Engineer: The target is a bacterial short-chain dehydrogenase, with the sequence: MAGELGGADVAVAVEADVTSEAAVAAAVRRAVLAFGGVDLVVNNAGLSISKPLLETTEADWDLQHDVMAKGSFLVSRAAVRVMTAQGMGGDIVYISSKNSLFAGPDNVAYGAAKADQAHQVRLLAAELGGHGIRVNGVNPDGVVRGSGIFAGGWGAQRAAVYGVPEERLGEFYAQRTLLKREVLPEHVANAVLVLTGGELSHTTGLHIPVDAGVAAAFLR

The starting minibinder is: FRAFKVLKDLLRDAERILAKRSKNFKELKELIDKIGESFHDIVMAAGREPRSWEEFQKIMKILKEKFKNSKYYKEFSEAFKEAARERGYTIDD

Modelled complex:
Amino acid sequence: MAGELGGADVAVAVEADVTSEAAVAAAVRRAVLAFGGVDLVVNNAGLSISKPLLETTEADWDLQHDVMAKGSFLVSRAAVRVMTAQGMGGDIVYISSKNSLFAGPDNVAYGAAKADQAHQVRLLAAELGGHGIRVNGVNPDGVVRGSGIFAGGWGAQRAAVYGVPEERLGEFYAQRTLLKREVLPEHVANAVLVLTGGELSHTTGLHIPVDAGVAAAFLR
Amino acid sequence: FRAFKVLKDLLRDAERILAKRSKNFKELKELIDKIGESFHDIVMAAGREPRSWEEFQKIMKILKEKFKNSKYYKEFSEAFKEAARERGYTIDD
Repeated sequence: MAGELGGADVAVAVEADVTSEAAVAAAVRRAVLAFGGVDLVVNNAGLSISKPLLETTEADWDLQHDVMAKGSFLVSRAAVRVMTAQGMGGDIVYISSKNSLFAGPDNVAYGAAKADQAHQVRLLAAELGGHGIRVNGVNPDGVVRGSGIFAGGWGAQRAAVYGVPEERLGEFYAQRTLLKREVLPEHVANAVLVLTGGELSHTTGLHIPVDAGVAAAFLR
Repeated sequence: FRAFKVLKDLLRDAERILAKRSKNFKELKELIDKIGESFHDIVMAAGREPRSWEEFQKIMKILKEKFKNSKYYKEFSEAFKEAARERGYTIDD
């Protein structure tokens, strides 16, 4: 399991067990020493186990919450300790999901963990603004290629739910969007760059959808 | 003043100097890593990064006392002072 950390002018994915406080602390320390500080953290670790409620085990629930809810908290807390000691502000970006807000089938543990992450964004934005630390989220949907979520058999489970072949799942998600386009990891990365590139300096607590237009997930 | 950046730059420069001149570079690299980790840990315990070269040196004095009995500390210290001079820092005792 992995979190992502970045210093000034450099962003590097750092592999760490985000469910372990000691592993997170060591990873952040390594980043500080390698880069001379930490200015940006991207909480991107995640996994999904798609099951009906009655088939969702306590273990399924715990794993998803430990990685996504607890893991992002541990990473954010460790990063904030460095950012506040530095006194130069910073950015935290959560890679959340439309499922933090939109109710889909067979997804109670994943959706709940993503809703936890989404609310962490709001809570931390409110608390950390006085330190010049911005906290924002990106809500992707339908990122099939290059997503670790589909590597765990999740794609076959979702394909069966929608009645399509697994290899056409990305095309299926694209056709459900207003733009009729597949969402790729690079599109999520671009949203992170925009949030952290300096042009949105007065933006905190925002969730940016990167889903090619999913009207059911629109919020005002 | 960005103390973690200054630390990284000076430790990297000291490492470069020692790689060129020392038979014991592996052991010196291990010492450099421990010093960097100790600097980080002192800053985290204090909750505030040094805001000046003077404050930075106070932490380095604490680390000197911690590591001065290490077999390789003297060699590290000379390289570190050289690295600091190359970057224009005035070295106090």

Analyst: All the structures and binding outcomes here come from computation, and none from measurement.

Engineer: What does V43→W do in the binder's second helix?

Analyst: It is predicted to destabilize the complex severely. V43 only grazes the target's A85, and with tryptophan there is no reliable bound arrangement. The large indole ring probably lacks room. The starting design remains the parent, the best design so far.

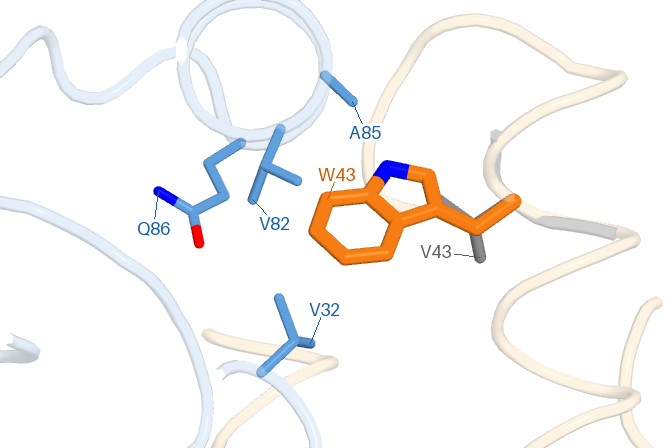
V43→W overlaid on the parent's pose near target V32, V82, A85 and Q86, with the old side chain gray, the new one orange and target residues blue. The close-ups each come from a single predicted structure, whose polar contacts are dashed; the text follows the consensus of the predictions, so the two can differ.

Engineer: And E37→N, earlier in that helix?

Analyst: This mutant is far inferior by the score. E37 lies against the target's R29, while the asparagine version cannot be placed with confidence. A shorter, neutral side chain may lose both reach and attraction to the positive arginine. E37 stays.

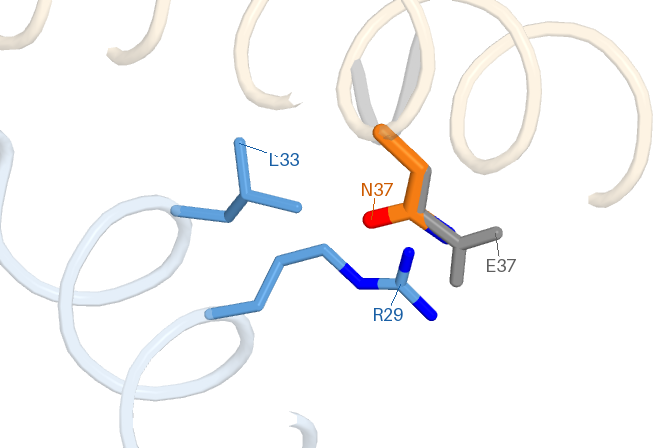
E37→N overlaid on the parent's pose, with target R29 and L33.

Engineer: What about R48→K, in the loop after the second helix?

Analyst: The mutant is predicted to bind more tightly, and it becomes the parent. Arginine and lysine are both positive and both just brush the target's A85, so the contacts don't explain the gain.

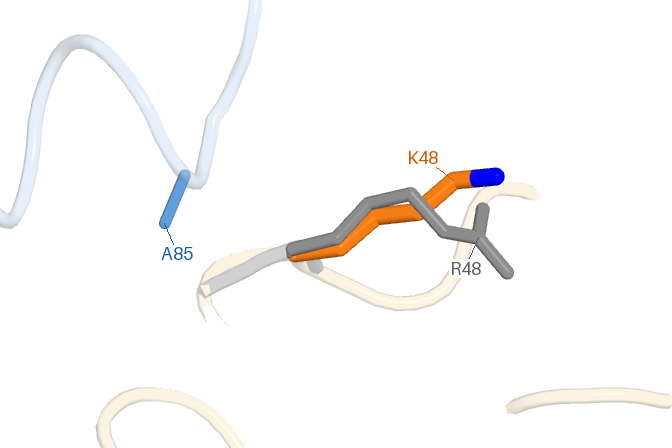
R48→K beside target A85.

Engineer: How does H40→Q fare in the second helix?

Analyst: It is inferior by the score, so H40 stays. Histidine rests against the target's R29 and V32. Glutamine keeps both contacts and even adds a hydrogen bond to the R29 backbone. A flat ring may cover this surface better than a flexible amide, and the extra bond evidently doesn't compensate.

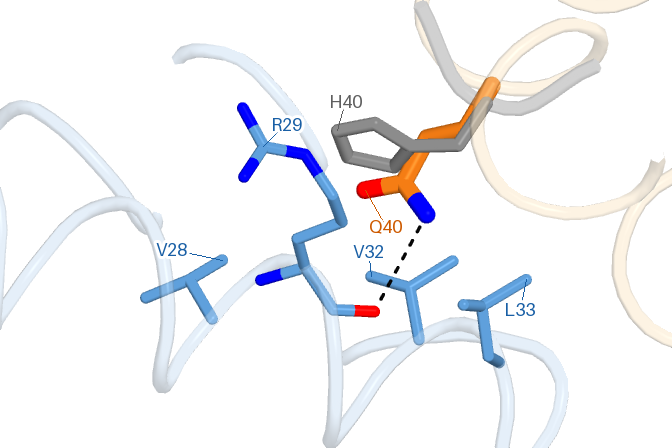
H40→Q among target V28, R29, V32 and L33.

Engineer: What happens with R51→M, in the loop beyond position 48?

Analyst: Predicted binding is much weaker, and the mutant is set aside. R51 donates a hydrogen bond to the backbone of the target's A85, near the end of a helix. Methionine is long but has no such donor, which may be why no dependable pose emerges.

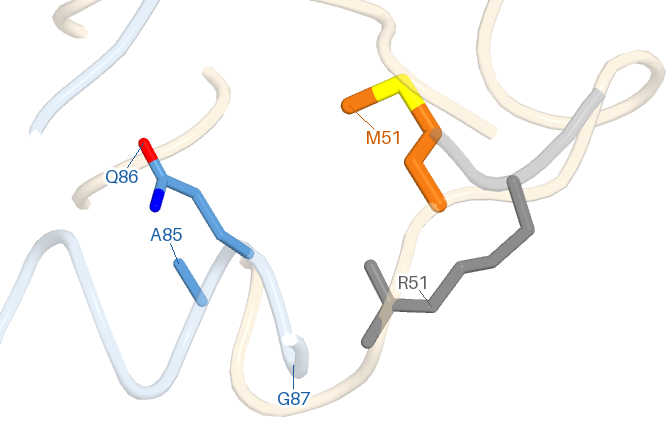
R51→M overlaid on the parent's pose, with target A85, Q86 and G87.

Engineer: Over in the first helix, what does F4→M do?

Analyst: That replacement is predicted to destabilize the complex, so F4 remains. Phenylalanine sits against the target's V32, G36 and Q86, whereas methionine reaches only the first two. The binder's R2 also loses its salt bridge to target D39, although binder M44 and E49 pick up contacts with target R81 and A85, respectively. The broad ring seems better at spanning this patch.

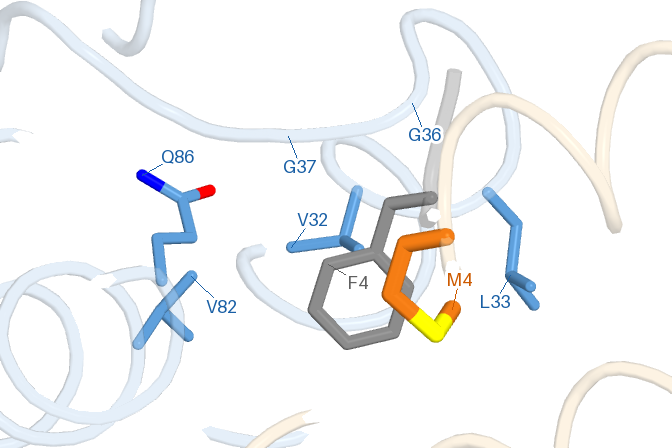
F4→M with target V32, L33, G36, G37, V82 and Q86.

Engineer: And D41→Q, in the second helix?

Analyst: The mutant is predicted to bind more weakly and is dropped. D41 forms a salt bridge with the target's R29, while neutral glutamine makes no lasting contact with the target. The negative charge appears to matter here.

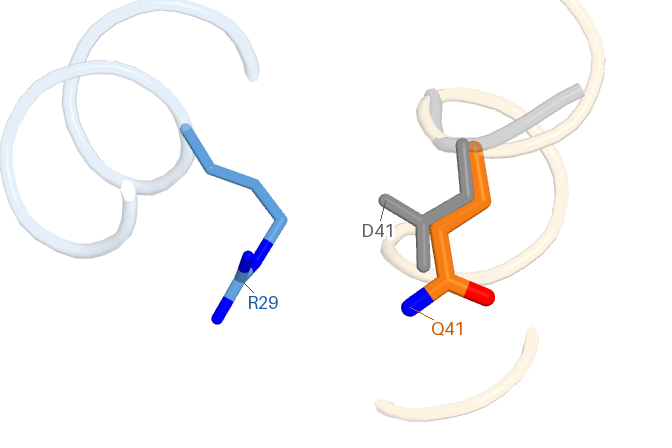
D41→Q beside target R29.

Engineer: What comes of E49→S, in the loop?

Analyst: It is predicted to stabilize the complex, and it joins K48 in the new parent. E49 has a backbone-to-backbone hydrogen bond with the target's A85 and leans on Q86. Serine gives up the Q86 contact but keeps that bond and adds another to the A85 backbone. Elsewhere, binder R51 gains a hydrogen bond to the target's Q86 backbone, and binder F4 meets target G37. A small hydroxyl side chain may let the loop settle against the helix end, where exposed carbonyls suit a donor better than a carboxylate.

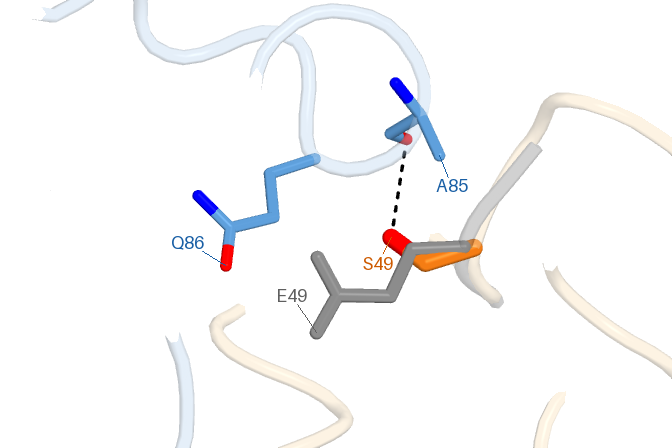
E49→S with target A85 and Q86.

Engineer: What about R2→N, near the binder's amino terminus?

Analyst: It is about level by the score, so the parent keeps R2. Arginine forms a salt bridge with the target's D39 and lies against M88, and asparagine retains only the M88 contact. This bridge seems to contribute little, perhaps because water competes for it.

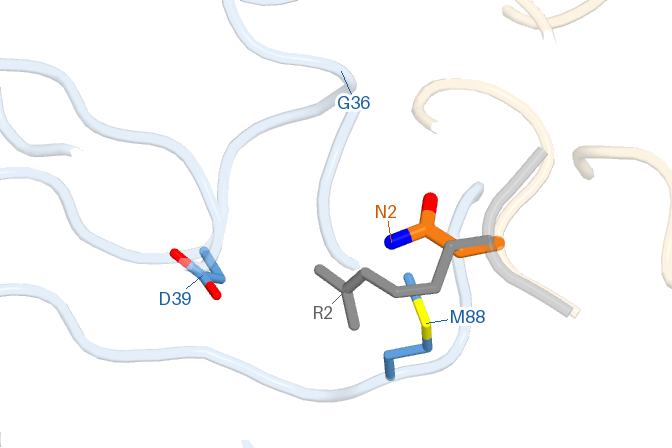
R2→N with target G36, D39 and M88.

Engineer: Back at position 41, how does D41→T do?

Analyst: Much weaker binding is predicted, and D41 stays. In place of the salt bridge to target R29, there is no trustworthy pose at all. Like glutamine, threonine lacks the charge. Its branching near the backbone also suits helices poorly, which could account for the larger penalty.

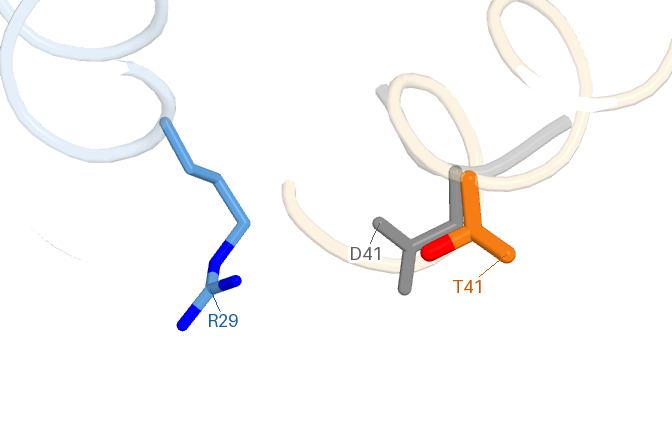
D41→T beside target R29.

Engineer: And L7→V, in the first helix?

Analyst: By the score it is inferior, so it isn't kept. Leucine lightly touches the target's L33, and the shorter valine has no consistent target contact. Binder E37 gains a salt bridge with target R29, but that doesn't offset the loss. With so slight an original contact, the cost may lie partly in the binder's own helix stability or packing.

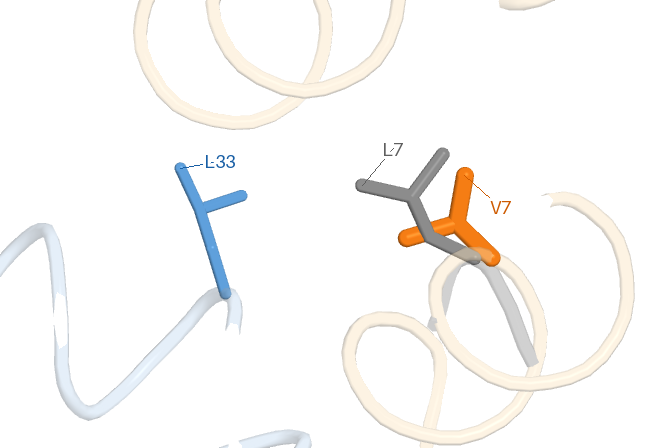
L7→V beside target L33.

Engineer: What does H40→Y give in the second helix?

Analyst: A mutant that is superior by the score, and it takes over as the parent. Tyrosine keeps histidine's contacts with the target's R29 and V32 and extends to V82, although binder F4 loses touch with target G37. Together with the glutamine result, this suggests that the site favors an aromatic ring, especially one long enough to reach both valines.

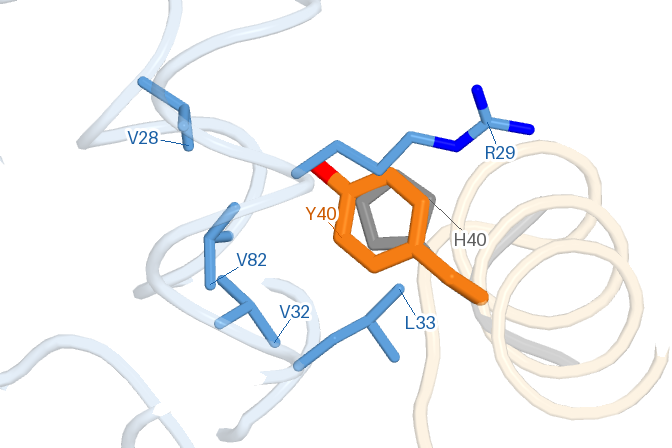
H40→Y among target V28, R29, V32, L33 and V82.

Engineer: In the loop, what is the effect of K48→M?

Analyst: Predicted binding is essentially unchanged, and K48 is retained. Methionine skims the target's A85 just as lysine does. Positive charge therefore seems unnecessary here, and the contacts still don't reveal why arginine does less well.

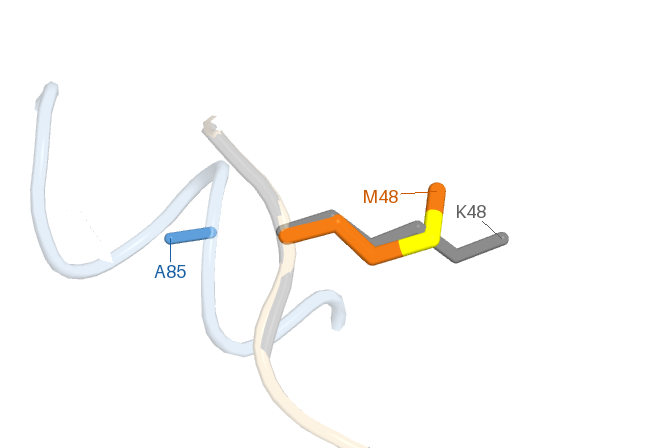
K48→M beside target A85.

Engineer: How about F4→T, in the first helix?

Analyst: It is predicted to destabilize the complex greatly, so F4 stays. Of phenylalanine's packing against target V32, G36 and Q86, threonine keeps only that with V32, while adding a hydrogen bond to the G36 backbone. Binder M44 also loses a contact it has with target R81 in this parent. Methionine costs something and threonine much more, consistent with a need for a broad nonpolar surface.

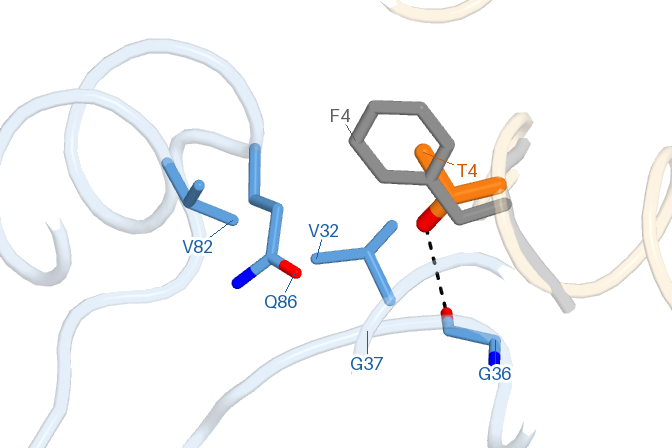
F4→T with target V32, G36, G37, V82 and Q86.

Engineer: And R51→I, in the loop?

Analyst: The mutant is far inferior by the score and is not carried forward. In this parent, R51 hydrogen-bonds to the backbones of target A85 and Q86, whereas isoleucine merely grazes A85. Binder S49 loses its backbone-to-backbone bond with A85, and binder R2 its bridge to target D39. Both nonpolar replacements at 51 fare very poorly, suggesting that arginine's donor groups help anchor the loop.

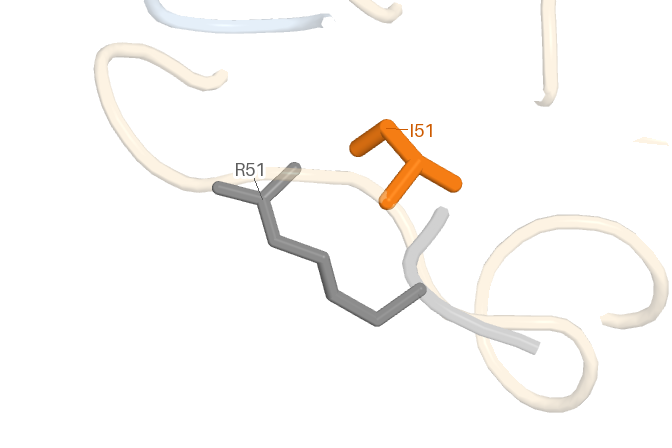
R51→I, with the parent overlaid on the mutant's pose and no target residue near enough to be drawn.

Engineer: Which design is best overall?

Analyst: The one combining R48→K, E49→S and H40→Y. It is far superior to the start by the score, and its interface is predicted with confidence. Its sequence is: FRAFKVLKDLLRDAERILAKRSKNFKELKELIDKIGESFYDIVMAAGKSPRSWEEFQKIMKILKEKFKNSKYYKEFSEAFKEAARERGYTIDD

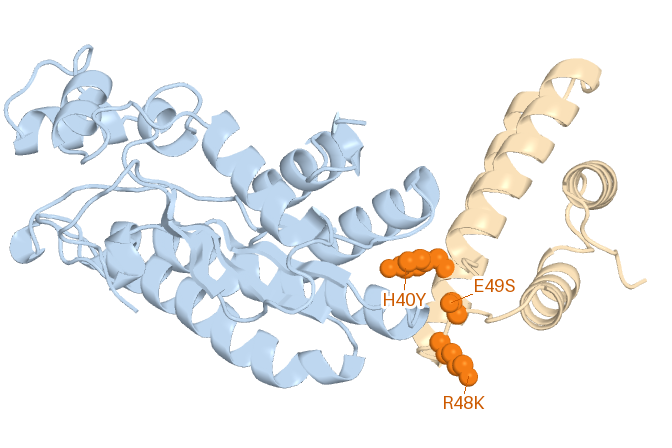
The whole final complex, with the target pale blue, the binder pale orange and the side chains that differ from the start as orange spheres.

Engineer: So what does this target want from a binder?

Analyst: The predictions favor aromatic rings at binder positions 4 and 40: phenylalanine across target V32, G36 and Q86, and tyrosine across R29, V32 and V82. They favor acidic residues at 37 and 41, facing the target's R29. At the helix end around target A85 and Q86, they favor hydrogen-bond donors, with a small serine at 49 and a long arginine at 51.

Binder K5, K8 and R12 also meet the target's A34 to G36 stretch, and binder M44 lies on R81 and V82, but their importance is untested. Position 2 tolerates asparagine, and 48 takes lysine or methionine about equally.

The predictions disfavor tryptophan at 43, shortening L7 to valine, neutralizing either acid and putting a nonpolar residue at 51. They also disfavor trading the ring at 4 or 40 for a polar side chain, even one that gains a hydrogen bond.